The target is a bacterial DNA starvation/stationary phase protection protein.

Target sequence: MKTNIGIPYQDLEEVATILNKLLADEYVLKTKIQNAHWNITGVSSFELHKFFESQYETIDHSIDEIAERIRSLGHFAIGSMRDFLAVTNMVEEKHDFANPAQIIQSLLNDHEIIIRVIRNEIIPIAEKYKDLGTADFVTSLMQKHEKMAWMLRAFIS

Starting minibinder sequence: GDEPLFAAYRAALLVRAIAMDYLERRLRRGDGSADDLRRRMREQTRAYERRADELYAEHLRREAQ

The predicted pose of the binder on its target:
């Protein structure tokens, strides 16, 4: 069933495509943060355990919101690990779990990739098609990532 | 820079981690009311969130100056 929300279906399809790429990025980042949460050792690992839990819970909530936005535009969210890996900007890395600084720097870089993708790719496309609802939504997500990035910097500054 | 704010944030996170570890251990042991322990855990998380929000808001104010 096609939507009738004042934006052509084909334009909404382009928005949904880039939101699905964002969904993939968020899901892979959540998985990377969960990996850190499960395995971190060394300096500050006691408090970093709770810290990483808080971050991936925030991202998990955002994952649901992105999928719901895609559905509200009349398109299907992708939902398999294969589909996520096919489109994500995220790179999975092996880390020394006794080196929290390396892991934190890697996660910080990932948050910053998402911030730049939202700012430089997603917002312009949403605005191009007058999907100001999507532009506002992803601006809120970008601000959440900016805050989480700031928190990560507290452990490597 | 941000070092005083970072130090305060690290301290807030450590305080939360200590409180949560204590409450989680009691919950696993069955030491006390499960409902009360879970309520206290939620209160610790909310207190941490408020403090983290305050520190980030201060960071944003300093950046705007």
């Amino acid at each position: 069933m096609k939507t009738n929300i004042g934006i052509p279906y084909q334009d909404l399809e382009e928005v949904a495509t880039i939101l699905n790429k964002l969904l993939a990025d968020e899901y892979v980042l959540k998985t990377k943060i969960q990996n850190a949460h499960w395995n971190i050792t060394g300096v500050s690992s006691f408090e970093l355990h709770k810290f990483f839990e808080s971050q991936y819970e925030t991202i998990d909530h955002s994952i649901d919101e992105i999928a719901e936005r895609i559905r509200s535009l009349g398109h299907f969210a992708i939902g398999s690990m294969r589909d996520f890996l096919a489109v994500t900007n995220m790179v999975e890395e092996k880390h020394d779990f006794a080196n929290p600084a390396q892991i934190i720097q890697s996660l910080l870089n990932d948050h910053e990739i998402i911030i730049r993708v939202i700012r430089n790719e997603i917002i312009p496309i949403a605005e191009k098609y007058k999907d100001l609802g999507t532009a506002d939504f992803v601006t809120s997500l970008m601000q959440k990532h900016e805050k989480m990035a700031w928190m990560l910097r507290a452990f490597i500054s | 820079g941000d070092e005083p704010l970072f130090a305060a944030y690290r301290a807030a996170l450590l305080v939360r981690a200590i409180a949560m570890d204590y409450l989680e251990r009691r919950l696993r042991r069955g030491d006390g009311s499960a409902d009360d322990l879970r309520r206290r855990m939620r209160e610790q998380t909310r207190a941490y969130e408020r403090r983290a929000d305050e520190l980030y808001a201060e960071h944003l104010r300093r950046e705007a100056q």

All structures and binding effects described here are computed predictions, not measurements.

The starting design serves as the template, and the first variant changes its Phe6 to Asn and Ala17 to Glu, both in helix 1. Phe6 lies against target Trp150, Arg153, Ala154 and Ser157, and Ala17 against target Phe46 and Glu47. Owing to these edits, the modelled complex weakens greatly. No reliable binding arrangement emerges. Asn may cover too little surface, while Glu may be repelled by target Glu47.

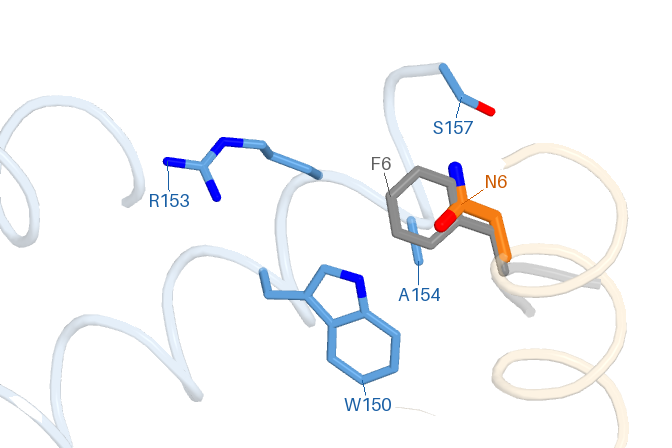
Binder Phe6 (gray) to Asn (orange), with target Trp150, Arg153, Ala154 and Ser157 (blue). These views use one predicted model apiece and draw its polar contacts as dashes; the text counts only contacts that most of the models share.

The next edits are Arg10 to Met and Ala17 to Arg. Arg10, in helix 1, rests on target Ala154 and Phe155 and hydrogen-bonds to the Ala154 backbone. With these edits, the complex seems far more loosely bound in prediction, and its geometry is uncertain. Met cannot supply that hydrogen bond, and Arg may crowd the space that Ala fills.

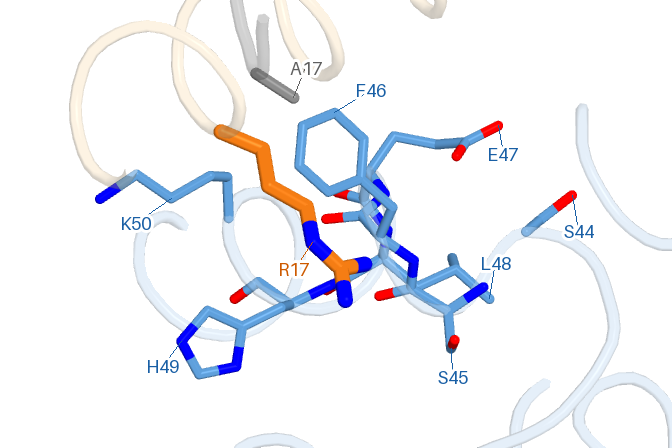
Binder Ala17 to Arg, overlaid on the template's pose, near target Phe46, Glu47 and Lys50.

In binder helix 2, Tyr56 to Trp is paired with His59 to Asn. Tyr56 touches target Lys147 and Trp150, while His59 touches and hydrogen-bonds to that same Trp150. The double change sharply decreases predicted affinity. The new contacts cannot be assigned, but either edit could disturb the fit around the target's indole ring.

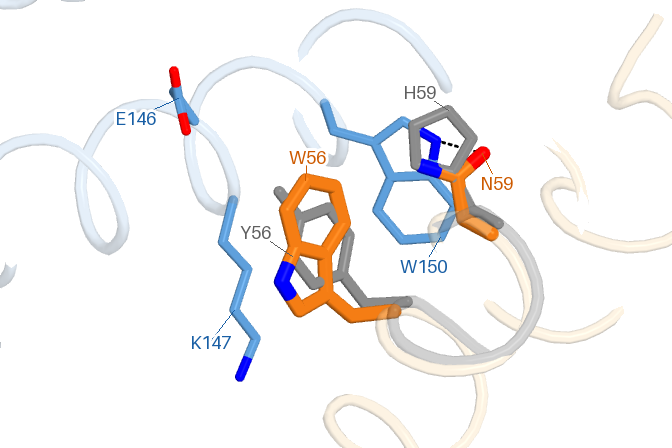
Binder Tyr56 to Trp and His59 to Asn, with target Glu146, Lys147 and Trp150.

Arg10 to Val and Ala17 to Leu put branched hydrocarbon at the positions facing target Ala154 and Phe46, respectively. If you make both edits, computed binding goes down steeply, and the binder has no dependable placement. A missing backbone hydrogen bond and excess bulk at position 17 are both plausible causes.

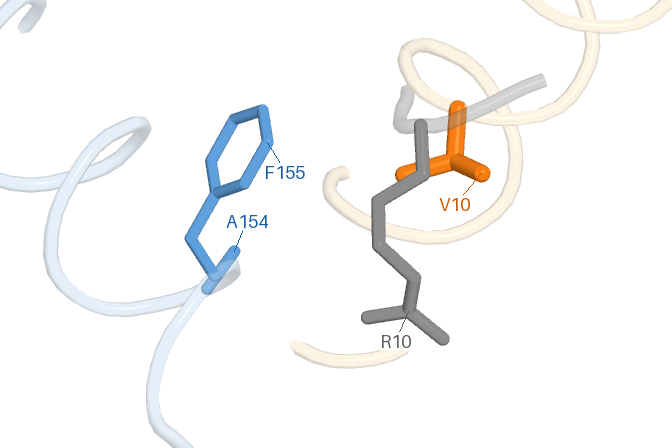
Binder Arg10 to Val, with target Ala154 and Phe155.

Another variant combines Leu5 to Ile, where helix 1 meets target Trp150, with Arg10 to Leu beside target Ala154 and Phe155. What it does to predicted binding is reduce it greatly. The interface is left undefined. Ile branches nearer the backbone and may fit less well, while Leu lacks arginine's hydrogen-bond donors.

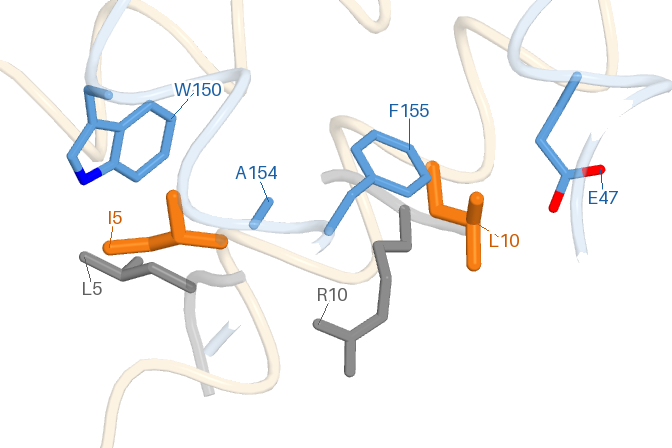
Binder Arg10 to Leu and Leu5 to Ile, overlaid on the template's pose, with target Glu47, Trp150, Ala154 and Phe155.

Arg10 to Ile comes with Met20 to Trp, at a helix 1 position that only grazes target Lys50. Seemingly, this variant's computed affinity is much lower than the template's. No trustworthy structure results. Loss of the bond to target Ala154 is again a suspect, although the bulky Trp may contribute.

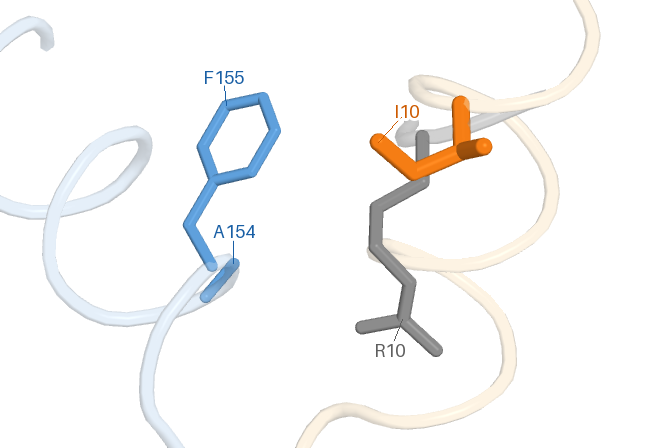
Binder Arg10 to Ile, with target Ala154 and Phe155.

Tyr9 to Phe is tried with Met20 to Val. Tyr9, in helix 1, sits among target Phe51, Met151, Ala154 and Phe155. Owing to this pair, the modelled complex strengthens, and the variant becomes the template. Phe9 keeps the same neighbours, and Val20 now settles against target Lys50. The nonpolar pocket may prefer a ring without a hydroxyl, or Val may suit the lysine's hydrocarbon stem; the two effects cannot be separated.

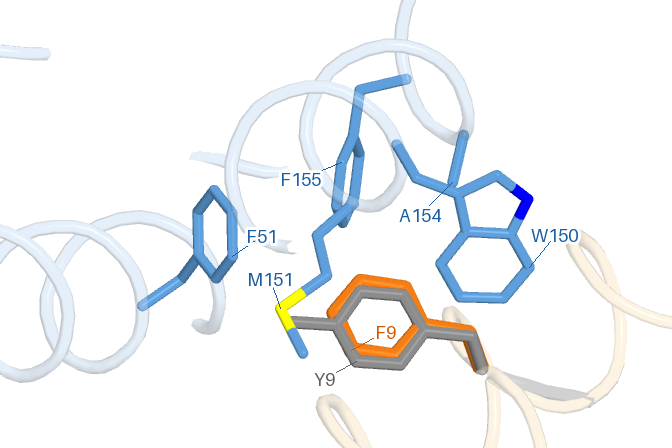
Binder Tyr9 to Phe, with target Phe51, Met151, Ala154 and Phe155.

On this template, Arg10 to Val is joined by Glu24 to Leu. Glu24, farther along helix 1, forms a salt bridge with target Lys50. With both edits, the predicted complex seems much more loosely bound, and its contacts are unclear. Each edit removes a charged group that has a partner on the target, which probably accounts for the loss.

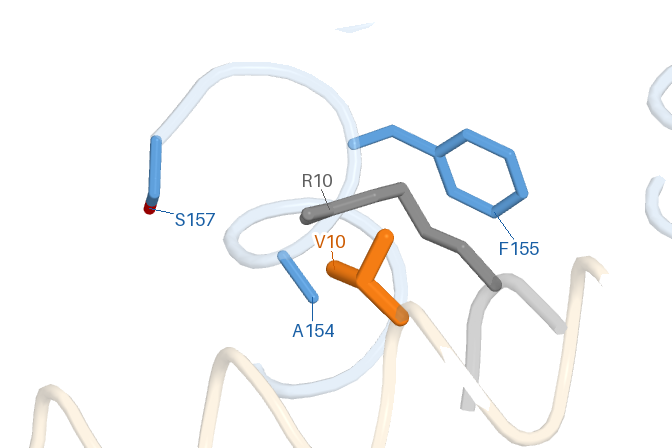
Binder Arg10 to Val, with target Ala154, Phe155 and Ser157.

Leu13 to Tyr accompanies Glu24 to Phe. Leu13, in helix 1, contacts target Glu47, Phe51 and Phe155. Within the binder, these changes greatly decrease predicted affinity. Tyr13 hydrogen-bonds to the backbone of target Glu47 and Leu48 but leaves Phe51, and Phe24 makes no lasting contact. Binder Val20 gains target Phe46, whereas binder Phe9, Arg10 and Leu14 lose target Phe51, Phe155 and Phe46, respectively. The new hydrogen bonds apparently cannot repay the disturbed packing and lost salt bridge.

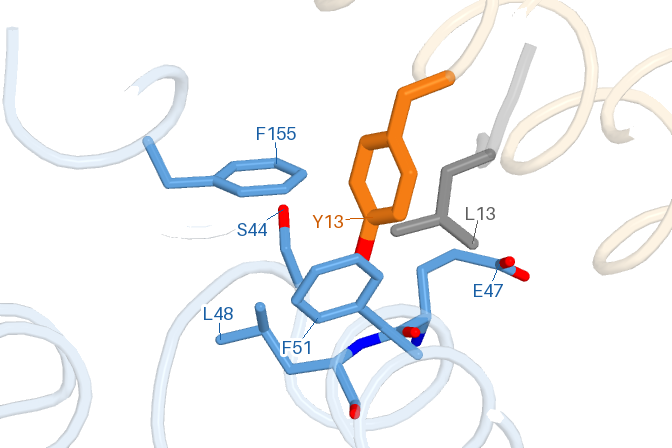
Binder Leu13 to Tyr, with target Glu47, Leu48, Phe51 and Phe155.

Phe6 to Lys replaces the ring beside target Trp150, and Leu14 to Ala shortens a helix 1 side chain touching target Phe46 and Glu47. If you make these edits, expected binding falls a long way. No clear docking arrangement remains, perhaps because both give up nonpolar surface and Lys brings positive charge near target Arg153.

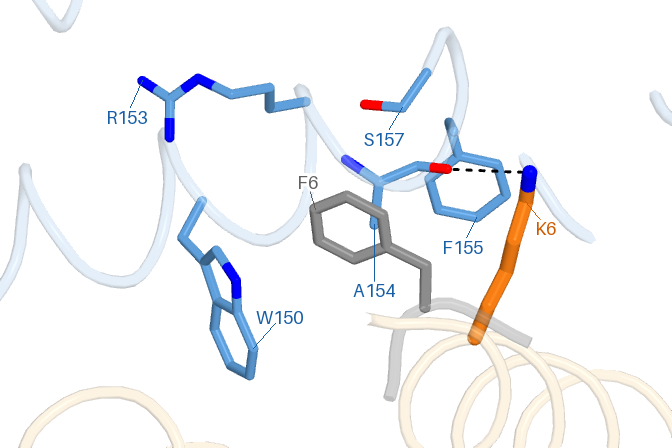
Binder Phe6 to Lys, with target Trp150, Arg153, Ala154 and Ser157.

Glu3 to Gln in helix 1 and Ala52 to Val in helix 2 alter residues that just brush target Ser157 and Met151, respectively. What this variant does to predicted binding is improve it, so both edits enter the template. Gln3 remains marginal, while Val52 now packs against target Met151. The added nonpolar contact is the likelier explanation, though neither edit is tested alone.

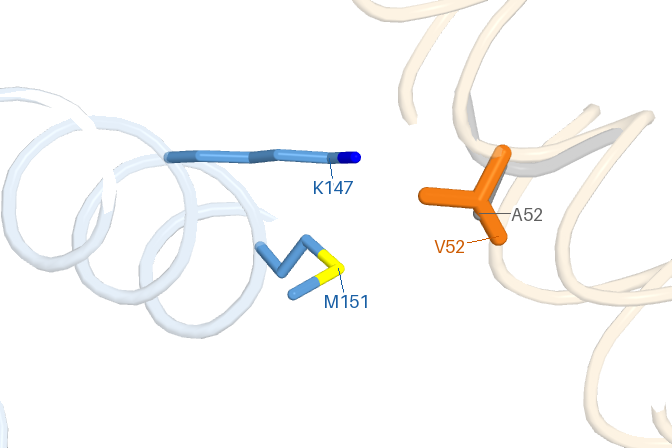
Binder Ala52 to Val, with target Lys147 and Met151.

Phe9 to Arg and Glu24 to Leu change the ring between target Phe51 and Phe155 and the partner of target Lys50. This variant's predicted affinity appears far lower than the template's. Its bound geometry is unresolved, but placing a charge in a nonpolar pocket and giving up a salt bridge are both likely to be costly.

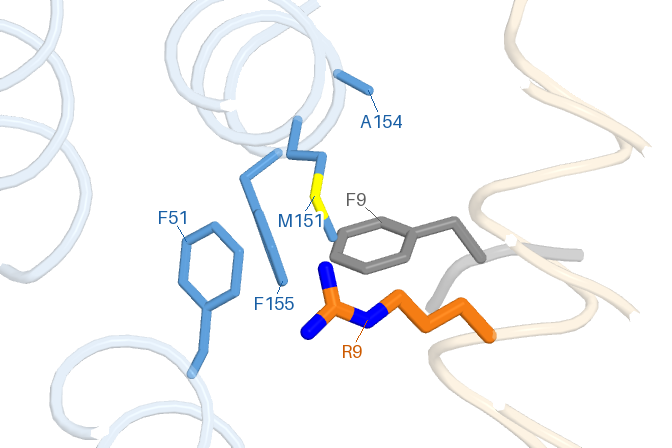
Binder Phe9 to Arg, with target Phe51, Met151, Ala154 and Phe155.

Phe9 to Val, in the same pocket, is paired with Leu55 to Phe, where helix 2 lightly touches target Trp150. Owing to these edits, the computed complex weakens severely. The contacts cannot be read with confidence. Val is probably too small for the pocket, and the effect of Phe55 is unknown.

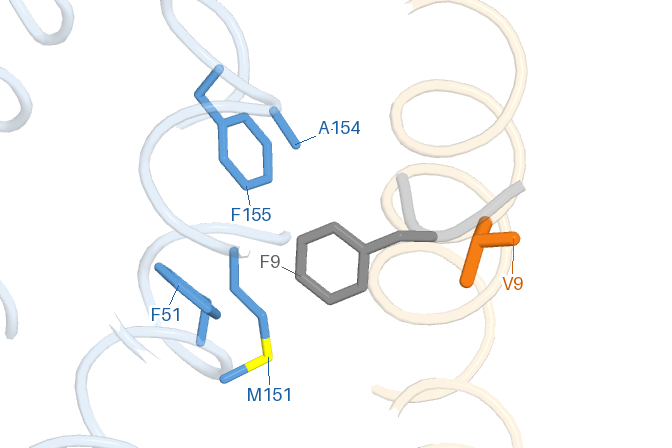
Binder Phe9 to Val, overlaid on the template's pose, with target Phe51, Met151, Ala154 and Phe155.

Phe6 to Leu and Leu13 to Ile reshape the nonpolar side chains facing target Trp150 and Phe51, respectively. With these edits, the modelled complex seems far more loosely bound. Ile13 retains the old neighbours, but Leu6 reaches only target Trp150 and Ala154. Target Trp150 loses its contact with binder Leu5 and its hydrogen bond to binder His59, and binder Phe9 parts from target Phe155. Shape thus appears to matter as well as hydrophobicity.

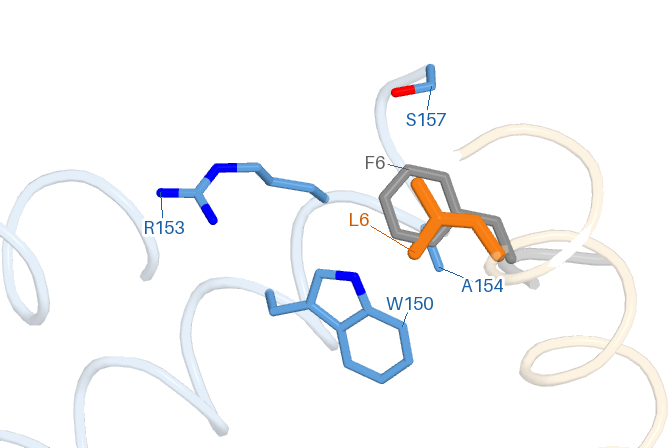
Binder Phe6 to Leu, with target Trp150, Arg153, Ala154 and Ser157.

Pro4 to Asp and Arg16 to Trp both fall in helix 1. Pro4 has no persistent target contact, while Arg16 hydrogen-bonds to target Ser54. Together the changes increase the binder's predicted affinity, and the template takes both. Trp16 trades the hydrogen bond for packing against target Lys50, and Asp4 stays unengaged. The indole may suit the long lysine side chain, although an effect of Asp on the start of the helix cannot be excluded.

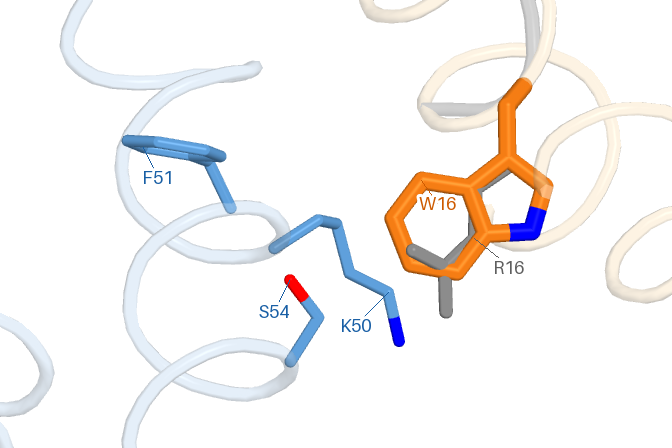
Binder Arg16 to Trp, with target Lys50, Phe51 and Ser54.

Asp2 to Trp is combined with Phe6 to Asp. Asp2, in the binder's opening loop, hydrogen-bonds to target Trp150, on which Phe6 also rests. If you make these edits, predicted binding goes down. Trp2 finds no stable partner, and Asp6 touches target Ala154 and hydrogen-bonds to Ser157 but leaves Trp150 and Arg153. Target Trp150 gains binder Leu55 while losing binder Leu5 and the His59 hydrogen bond. A poorer enclosure of that ring is the likely cost.

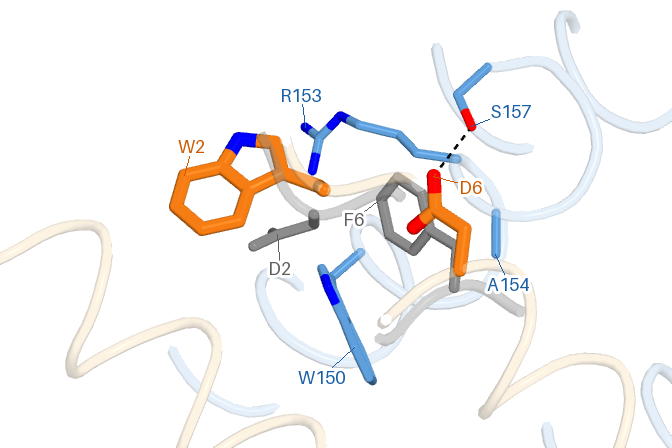
Binder Phe6 to Asp and Asp2 to Trp, with target Trp150, Arg153, Ala154 and Ser157.

The best design carries Glu3 to Gln, Pro4 to Asp, Tyr9 to Phe, Arg16 to Trp, Met20 to Val and Ala52 to Val. It is predicted to bind far better than the starting design, with a confidently modelled interface.

Final sequence: GDQDLFAAFRAALLVWAIAVDYLERRLRRGDGSADDLRRRMREQTRAYERRVDELYAEHLRREAQ

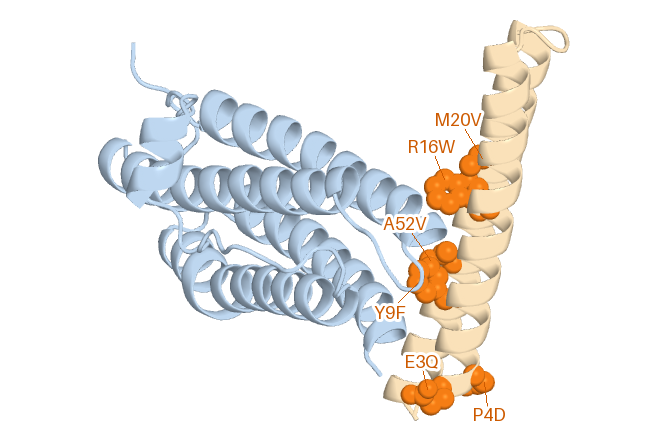
The whole final complex, with the target pale blue, the binder pale orange and side chains that differ from the start as orange spheres.

The predictions favor a binder whose first helix lays closely fitted nonpolar side chains along the target: Phe6 against target Trp150, Phe9 and Leu13 against target Phe51 and Phe155, and Leu14, a small Ala17 and Ile18 against target Phe46. Binder Leu5, Tyr56 and His59 further surround target Trp150. Nonpolar contacts at the margins accompany each gain, with Trp16 and Val20 on target Lys50 and Val52 on target Met151.

The favored designs also keep their polar anchors. Binder Arg10 bonds to the backbone of target Ala154, Asp2 and His59 bond to target Trp150, and Glu24 and Asp53 pair with target Lys50 and Lys147. Because every variant carries two edits, individual preferences remain inferences. Within that limit, the predictions argue against removing the rings at binder positions 6 and 9, reshaping Leu13, enlarging Ala17, or exchanging Arg10 or Glu24 for a nonpolar residue.